# Mutating a minibinder against methylated-DNA--protein-cysteine methyltransferase

The target is a bacterial methylated-DNA--protein-cysteine methyltransferase.

Target sequence: MLYCQTIPSPVGLLTVAEENGRIVFIKFGKKPSGTPVDRETPLIAEAVRQLAAYFDGRLKTFDLPLEMSGTPFRMKTWEALKTIPYGETRSYGDIARQIGCPKAFRAVGMANHHNPISIVVPCHRVIGSDGSLTGYGGGLPVKVRLLELEKRYR

Starting binder sequence: QSEDERVREAFRAYIRYLRENFGGEAAEEVRRYFGENPDKFRRQMRRNPRDFERFFREFRRRQ

Here is the predicted structure of the unmutated complex.
């Protein structure tokens, strides 16, 4: 059974979903209609607690069981994102090199945009080599806010 | 002051914060969602009442 909860946050609505004891998505906005059961499971409550601590600057590393699926390239990209320390950034080219695909920076940008577990898998920490911000699923104002938060509490 | 009044005041402050920082469409999405689900906002406030105060600290510091 896929369970979800939509919560208020400093960046608007977040929807947290879990299945079989693992977080499967964190997305901006309300839950999609129909499929997930609206229920606060113990795992969702813990994820929400960690998100609240993150926004308050008290948590820099998430500790949650995650389940992601996607193409092998997307999976490699998302795993590389998890290696970016709190308060740091990487370029799309840095990530492409890290996963062994140095020419694939546009494809990294697309994988970054399709990150299923926002914030916890830190796609907001990937930026252009010139510092420009692009390709964020929650929109650029949210990306700016998350980067500013992490800089403040670094 | 009643708990219901505190929750409504926190909600209005939250909507104002979102409008100022993310625009009217973002604020309206949140207002509509919790207008349809008032117990969910109240539940979040009861579970951790200081979290919403901490949300607004970031806003104040930016001003």
């Amino acid at each position: 059974m896929l369970y979800c909860q939509t919560i208020p946050s400093p960046v608007g609505l977040l929807t947290v979903a879990e299945e079989n004891g693992r977080i499967v998505f964190i997305k901006f906005g309300k839950k999609p209609s129909g499929t997930p059961v609206d229920r606060e499971t113990p795992l969702i409550a813990e994820a929400v607690r960690q998100l609240a601590a993150y926004f308050d600057g008290r948590l820099k590393t998430f500790d949650l069981p995650l389940e992601m699926s996607g193409t092998p390239f997307r999976m490699k990209t998302w795993e590389a994102l998890k290696t970016i320390p709190y308060g740091e950034t990487r370029s799309y080219g840095d990530i492409a090199r890290q996963i062994g695909c140095p020419k694939a920076f546009r494809a990294v940008g697309m994988a970054n945009h399709h990150n299923p577990i926002s914030i916890v898998v830190p796609c907001h920490r990937v930026i252009g080599s010139d510092g420009s911000l692009t390709g964020y699923g929650g929109g650029l104002p949210v990306k700016v806010r998350l980067l500013e938060l992490e800089k403040r509490y670094r | 002051q009643s708990e219901d009044e505190r929750v409504r005041e926190a909600f209005r402050a939250y909507i104002r914060y979102l409008r100022e920082n993310f625009g009217g469409e973002a604020a309206e999405e949140v207002r509509r969602y919790f207008g349809e689900n008032p117990d969910k906002f109240r539940r979040q406030m009861r579970r951790n009442p200081r979290d919403f105060e901490r949300f607004f600290r970031e806003f104040r510091r930016r001003q």

All structures and binding outcomes described here are computed predictions, not measurements.

## Step 1

The binder mutation p.Tyr33Leu replaces a helix 2 ring that lies against target Thr6, Leu13 and Lys30. Computed binding goes down sharply, and the starting design remains the parent sequence. The variant has no reliable placement on the target, probably because leucine cannot span the surface that tyrosine covers.

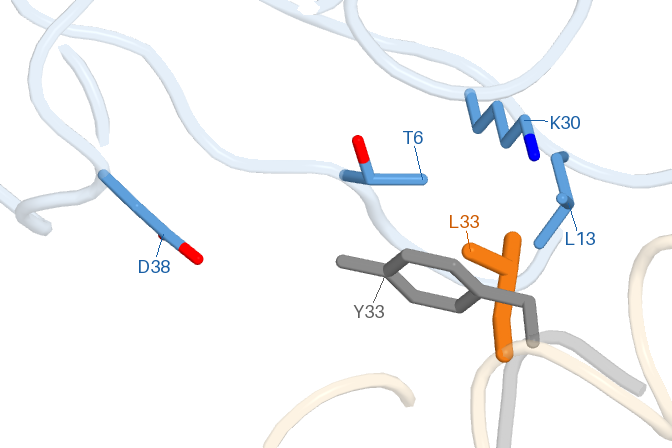
p.Tyr33Leu laid onto the earlier pose near target Thr6, Leu13 and Lys30, with the old side chain gray, the new one orange and target residues blue. The close-ups each come from a single predicted structure, whose polar contacts are dashed; the description keeps to bonds found in a majority of the models.

## Step 2

p.Lys40Phe removes a helix 3 salt bridge to target Asp38, while p.Asp51Leu replaces a helix 4 residue that only grazes target Ala52 and Arg58. The pair is expected to enhance affinity and is carried forward. Phe40 makes no lasting contact, but Leu51 settles against target Ile7, Pro8, Val48 and Ala52. Covering this nonpolar patch probably helps, although the binder shifts and its Tyr14 and Tyr17 lose hydrogen bonds to the target backbone.

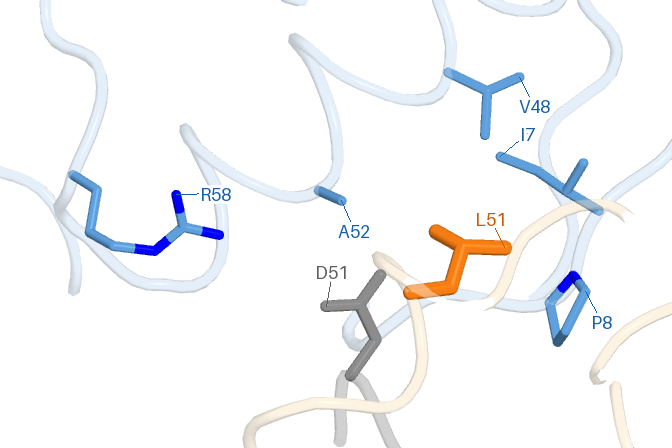
p.Asp51Leu with target Ile7, Pro8, Val48 and Ala52.

## Step 3

p.Leu18Ala shortens a helix 1 residue that skims target Ser9 and Pro10, and p.Leu51Glu puts a charge on the nonpolar patch just covered. Computed binding goes down steeply, so neither is kept. No dependable pose emerges. Burying a carboxylate is a plausible cause, though the smaller residue 18 may contribute.

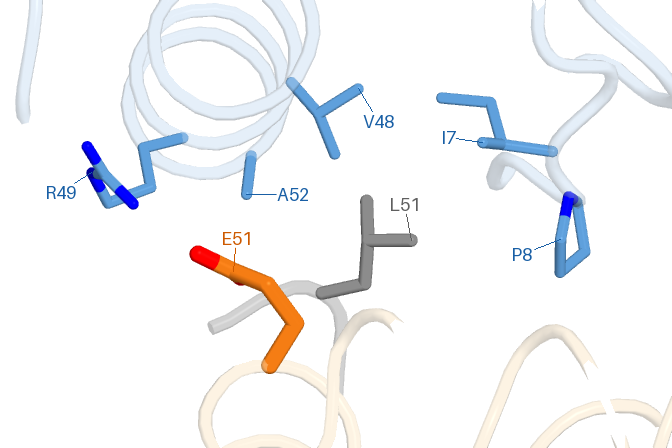
p.Leu51Glu with target Ile7, Pro8, Val48 and Ala52.

## Step 4

In helix 2, p.Phe34Lys removes a ring resting on target Ile7, Pro8 and Leu13. Computed binding goes up, making this the parent sequence. Lys34 has no persistent target contact, but the binder moves, and its Tyr14 and Tyr17 regain hydrogen bonds to the backbone of target Ser9 and Pro10. Vacating the ring's contact site may allow this better seating.

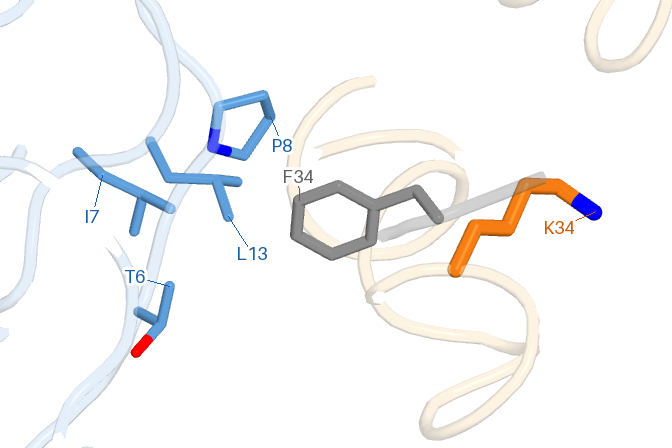
p.Phe34Lys with target Ile7, Pro8 and Leu13.

## Step 5

Binder Phe40, which by now contacts target Pro8 and Leu13, undergoes p.Phe40Leu. The mutation is expected to reduce affinity and is discarded. Leu40 reaches only target Pro8, suggesting that the larger ring is needed to bridge both residues.

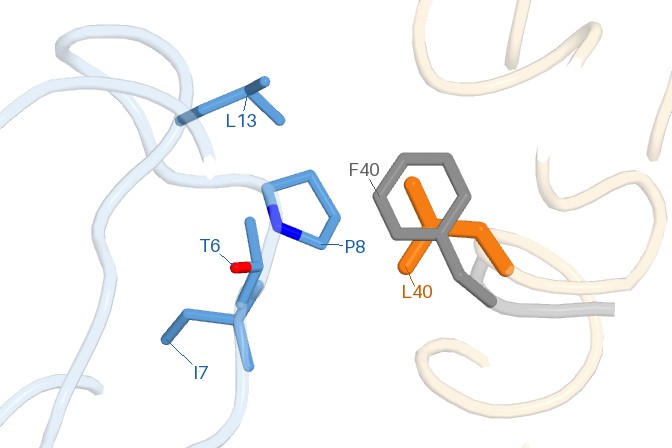
p.Phe40Leu with target Pro8 and Leu13.

## Step 6

p.Asn21Thr replaces a helix 1 hydrogen-bond partner of target Arg145, and p.Val30Ala trims a helix 2 contact with target Leu13. Computed binding holds about level, and the parent sequence stands. Thr21 brushes target Pro141, Ala30 still meets target Leu13, and binder Glu29 gains contacts with target Gly29 and Lys30. These gains may offset the lost bond.

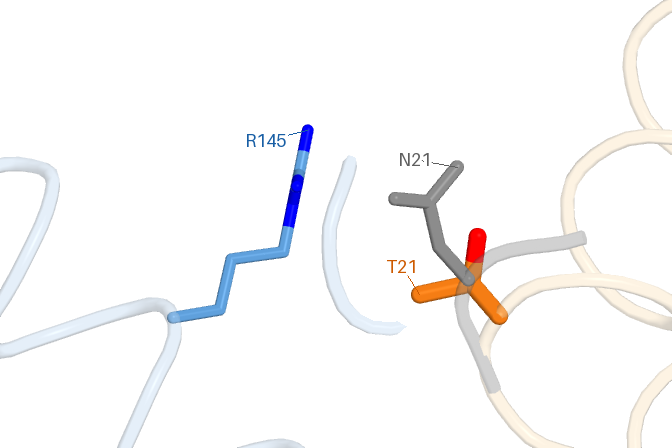
p.Asn21Thr with target Arg145.

## Step 7

p.Asn21Thr returns with p.Phe22Ile, p.Phe41Met and p.Phe56Leu. Binder Asn21 bonds to target Arg145, Phe22 lies on target Val11, Pro141, Val142 and Arg145, Phe41 touches target Pro8, and Phe56 has no stable target contact. Together the mutations are expected to enhance affinity, and all four are retained.

Ile22 keeps the ring's partners, Thr21 grazes target Pro141, and Met41 and Leu56 make no lasting contact. Binder Leu18 now reaches target Gly12, and Phe40 reaches target Ile7. Slimmer side chains may let the helices sit closer, but no single mutation can be credited.

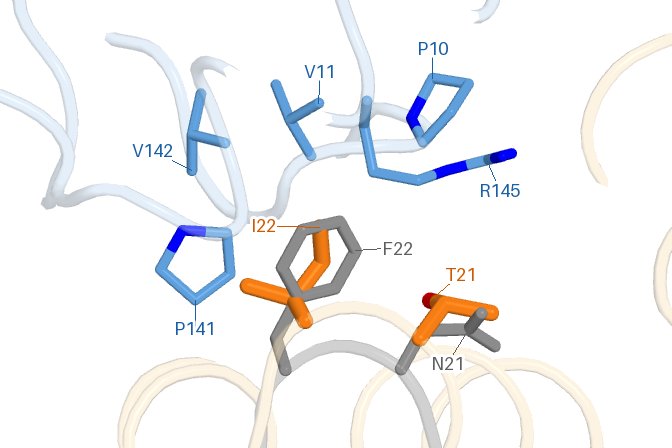
p.Phe22Ile and p.Asn21Thr with target Val11, Pro141, Val142 and Arg145.

## Step 8

p.Ile22Phe restores the ring against target Val11, Pro141, Val142 and Arg145, while p.Arg60Leu alters a helix 4 residue with no regular target partner. A large drop in computed binding follows, and both are rejected. Phe22 touches the same residues and Leu60 remains unengaged, but binder Leu18 loses target Gly12. The ring may prop helix 1 away, though an effect of Leu60 cannot be excluded.

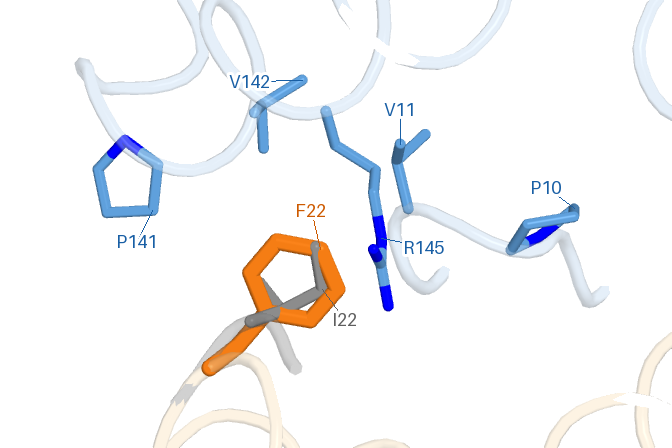
p.Ile22Phe with target Val11, Pro141, Val142 and Arg145.

## Step 9

p.Val30Ile enlarges a side chain that rests on target Leu13. Computed binding is essentially unchanged, so valine stays. Ile30 makes the same contact, as alanine did, suggesting that this site tolerates nonpolar residues of several sizes.

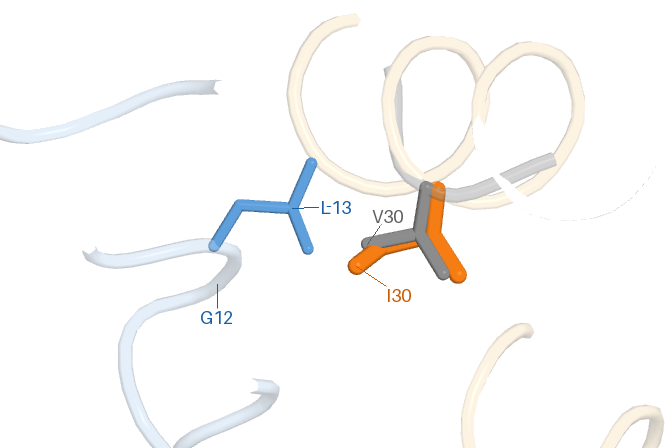
p.Val30Ile with target Gly12 and Leu13.

## Step 10

p.Arg32Glu and p.Lys34Tyr replace two positively charged helix 2 residues, neither in sustained contact with the target. Computed binding goes up, and both enter the parent sequence. The new side chains also lack steady partners, while binder Glu29 gains target Gly29 and Ile22 loses target Pro141. These contacts do not explain the gain; less positive charge near target Lys30 is one possibility.

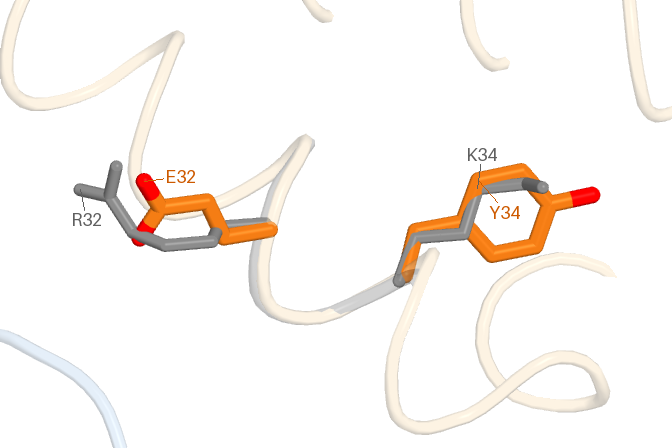
p.Arg32Glu and p.Lys34Tyr, with no target residue close enough to be drawn.

## Step 11

p.Ile22Phe is paired with p.Arg47Glu. Binder Ile22 contacts target Val11, Val142 and Arg145, while Arg47, in helix 3, hydrogen-bonds to target Gln5, forms a salt bridge with target Glu40 and leans on target Val48. The pair is expected to reduce affinity greatly and is dropped. Phe22 adds target Pro141, but Glu47 holds none of the arginine's partners. Repulsion from target Glu40 probably contributes.

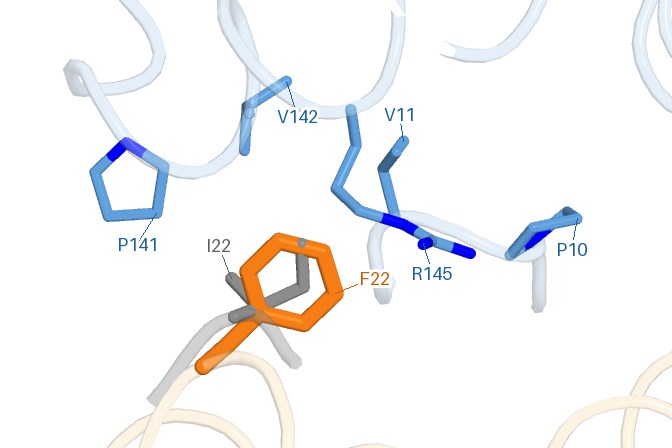
p.Ile22Phe with target Val11, Pro141, Val142 and Arg145.

## Step 12

p.Tyr14Phe removes the hydroxyl from a helix 1 ring that covers target Pro8 and Ser9 and bonds to the latter's backbone. p.Gln44Lys changes a helix 3 contact with target Pro8. Computed binding goes far down, leaving the parent sequence in place. The complex has no trustworthy pose, perhaps because an anchoring hydrogen bond is gone, although the added charge could also be responsible.

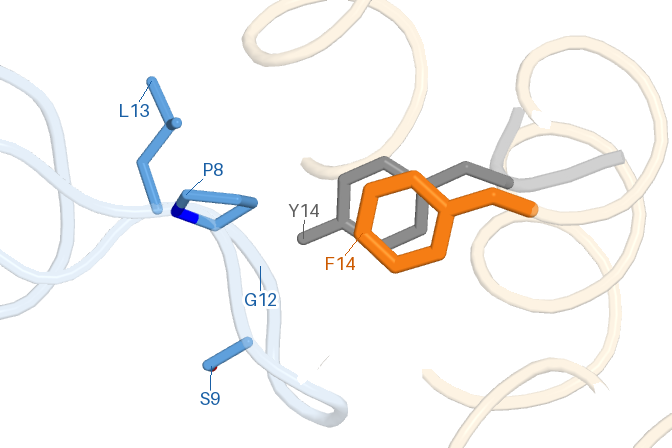
p.Tyr14Phe with target Pro8 and Ser9.

## Step 13

p.Ile22Leu reshapes the residue on target Val11, Val142 and Arg145, and p.Arg47Gln neutralizes the partner of target Gln5, Glu40 and Val48. A large reduction in affinity is expected, and neither is adopted. Leu22 trades target Arg145 for Pro141. Gln47 hydrogen-bonds to target Gln5 and Glu40, but probably cannot make up for the salt bridge and nonpolar contact.

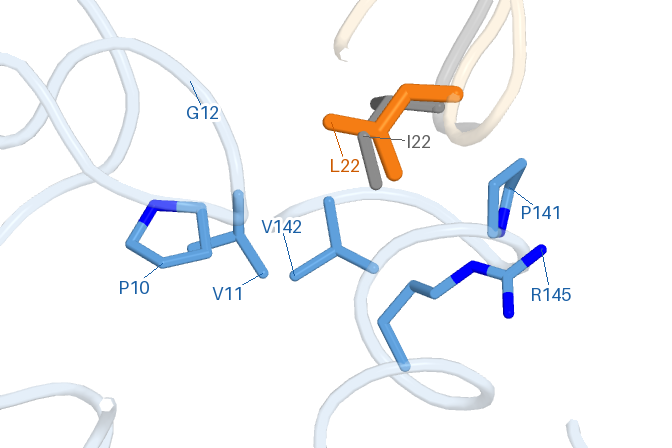
p.Ile22Leu with target Val11, Pro141, Val142 and Arg145.

## Step 14

p.Arg47Gln now accompanies p.Ile22Val, altering the same two sets of contacts. Computed binding goes down, less severely than in step 13, and the pair is set aside. Val22 keeps isoleucine's partners and adds target Pro141, Gln47 bonds only to target Glu40, and binder Tyr17 loses its bond to target Pro10. Since steps 13 and 14 differ only at position 22, a side chain branched at the β-carbon appears to fit better than leucine.

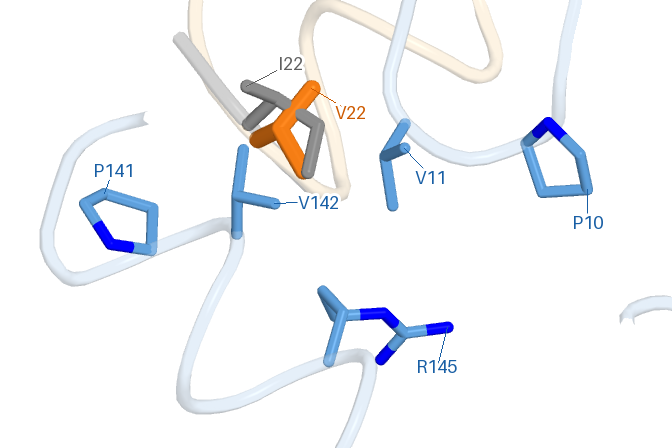
p.Ile22Val with target Val11, Pro141, Val142 and Arg145.

## Step 15

p.Gln44Phe places a ring where glutamine touches target Pro8. This is expected to reduce affinity, so glutamine is retained. Phe44 contacts target Ile7, Pro8 and Val48, but binder Phe40 loses target Ile7 and Pro8. The two rings seem to compete for one surface.

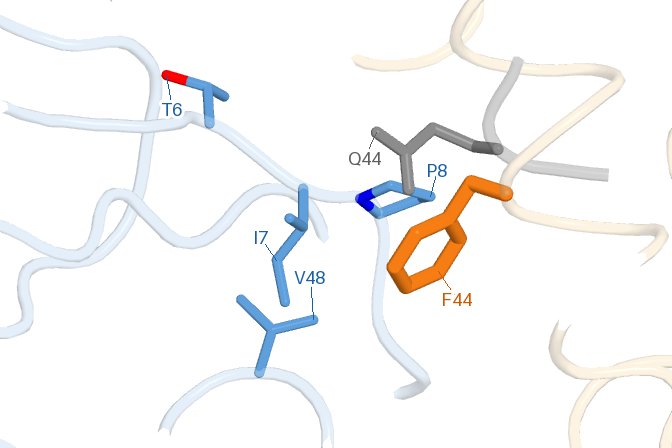
p.Gln44Phe with target Ile7, Pro8 and Val48.

## Step 16

p.Ala10Met enlarges a helix 1 residue with no consistent target contact, and p.Ile22Val shortens the one on target Val11, Val142 and Arg145. Computed binding goes down substantially, and both are discarded. Met10 finds no partner and Val22 adds target Pro141, while binder Arg47 loses target Gln5 and Val48. The helices may repack, but the cause is unclear.

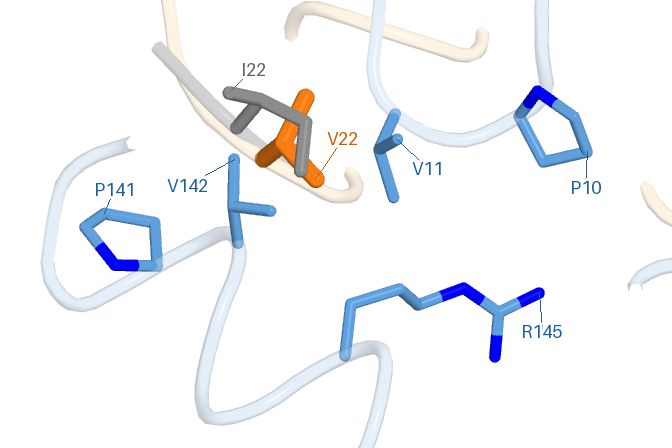
p.Ile22Val with target Val11, Pro141, Val142 and Arg145.

## Step 17

p.Leu18Thr, p.Glu29Asn, p.Gln44Arg and p.Arg54Met arrive together. Binder Leu18 touches target Gly12, Glu29 touches target Leu13 and Gly29, Gln44 touches target Pro8, and Arg54 forms a salt bridge with target Asp56. The set is expected to reduce affinity heavily and is not kept.

Thr18 and Asn29 only skim the target, Arg44 pairs with target Asp38, and Met54 lies on target Ala52, Phe55 and Asp56. Binder Arg47 again loses target Gln5 and Val48. Looser packing probably outweighs the new contacts, though the four effects cannot be separated.

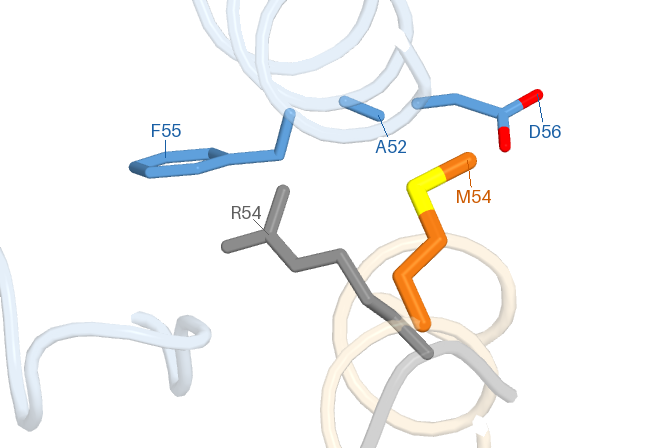
p.Arg54Met near target Ala52, Phe55 and Asp56, with the old binder laid onto the new pose.

## The resulting design

The best design is that of step 10, which also carries the mutations of steps 2, 4 and 7, with tyrosine superseding lysine at position 34. Its computed binding is far above that of the starting design, and its interface is predicted with confidence.

Final binder sequence: QSEDERVREAFRAYIRYLRETIGGEAAEEVREYYGENPDFMRRQMRRNPRLFERFLREFRRRQ

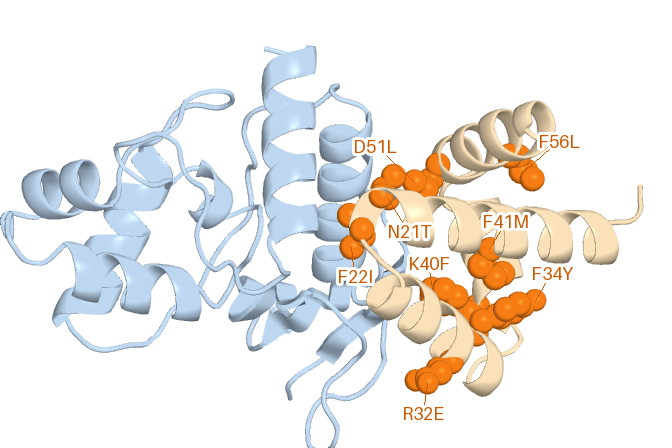
The final complex, with the target pale blue, the binder pale orange and side chains that differ from the start as orange spheres.

## What the predictions favor

The predictions favor a binder that encloses the target stretch from Thr6 to Leu13. Binder Tyr14 and Tyr17 supply packing and hydrogen bonds to its backbone, Tyr33 and Phe40 supply broad aromatic surfaces, and Leu51 adds nonpolar cover, finally over target Pro8, Ser9 and Pro10. Position 30 accepts alanine, valine or isoleucine.

Toward the edges, the favored design has isoleucine at position 22 against target Val11, Val142 and Arg145, and arginines at 47 and 54 paired with target Glu40 and Asp56. These preferences are less certain, because the positions were only changed alongside others.

Single mutations argue against leucine at 33 or 40, and against phenylalanine pressed onto the target at 34 or 44. Combined mutations also caution against acidic residues at 47 or 51 and against removing the Tyr14 hydroxyl. Extra contacts are not expected to help when they displace a well-seated neighbor.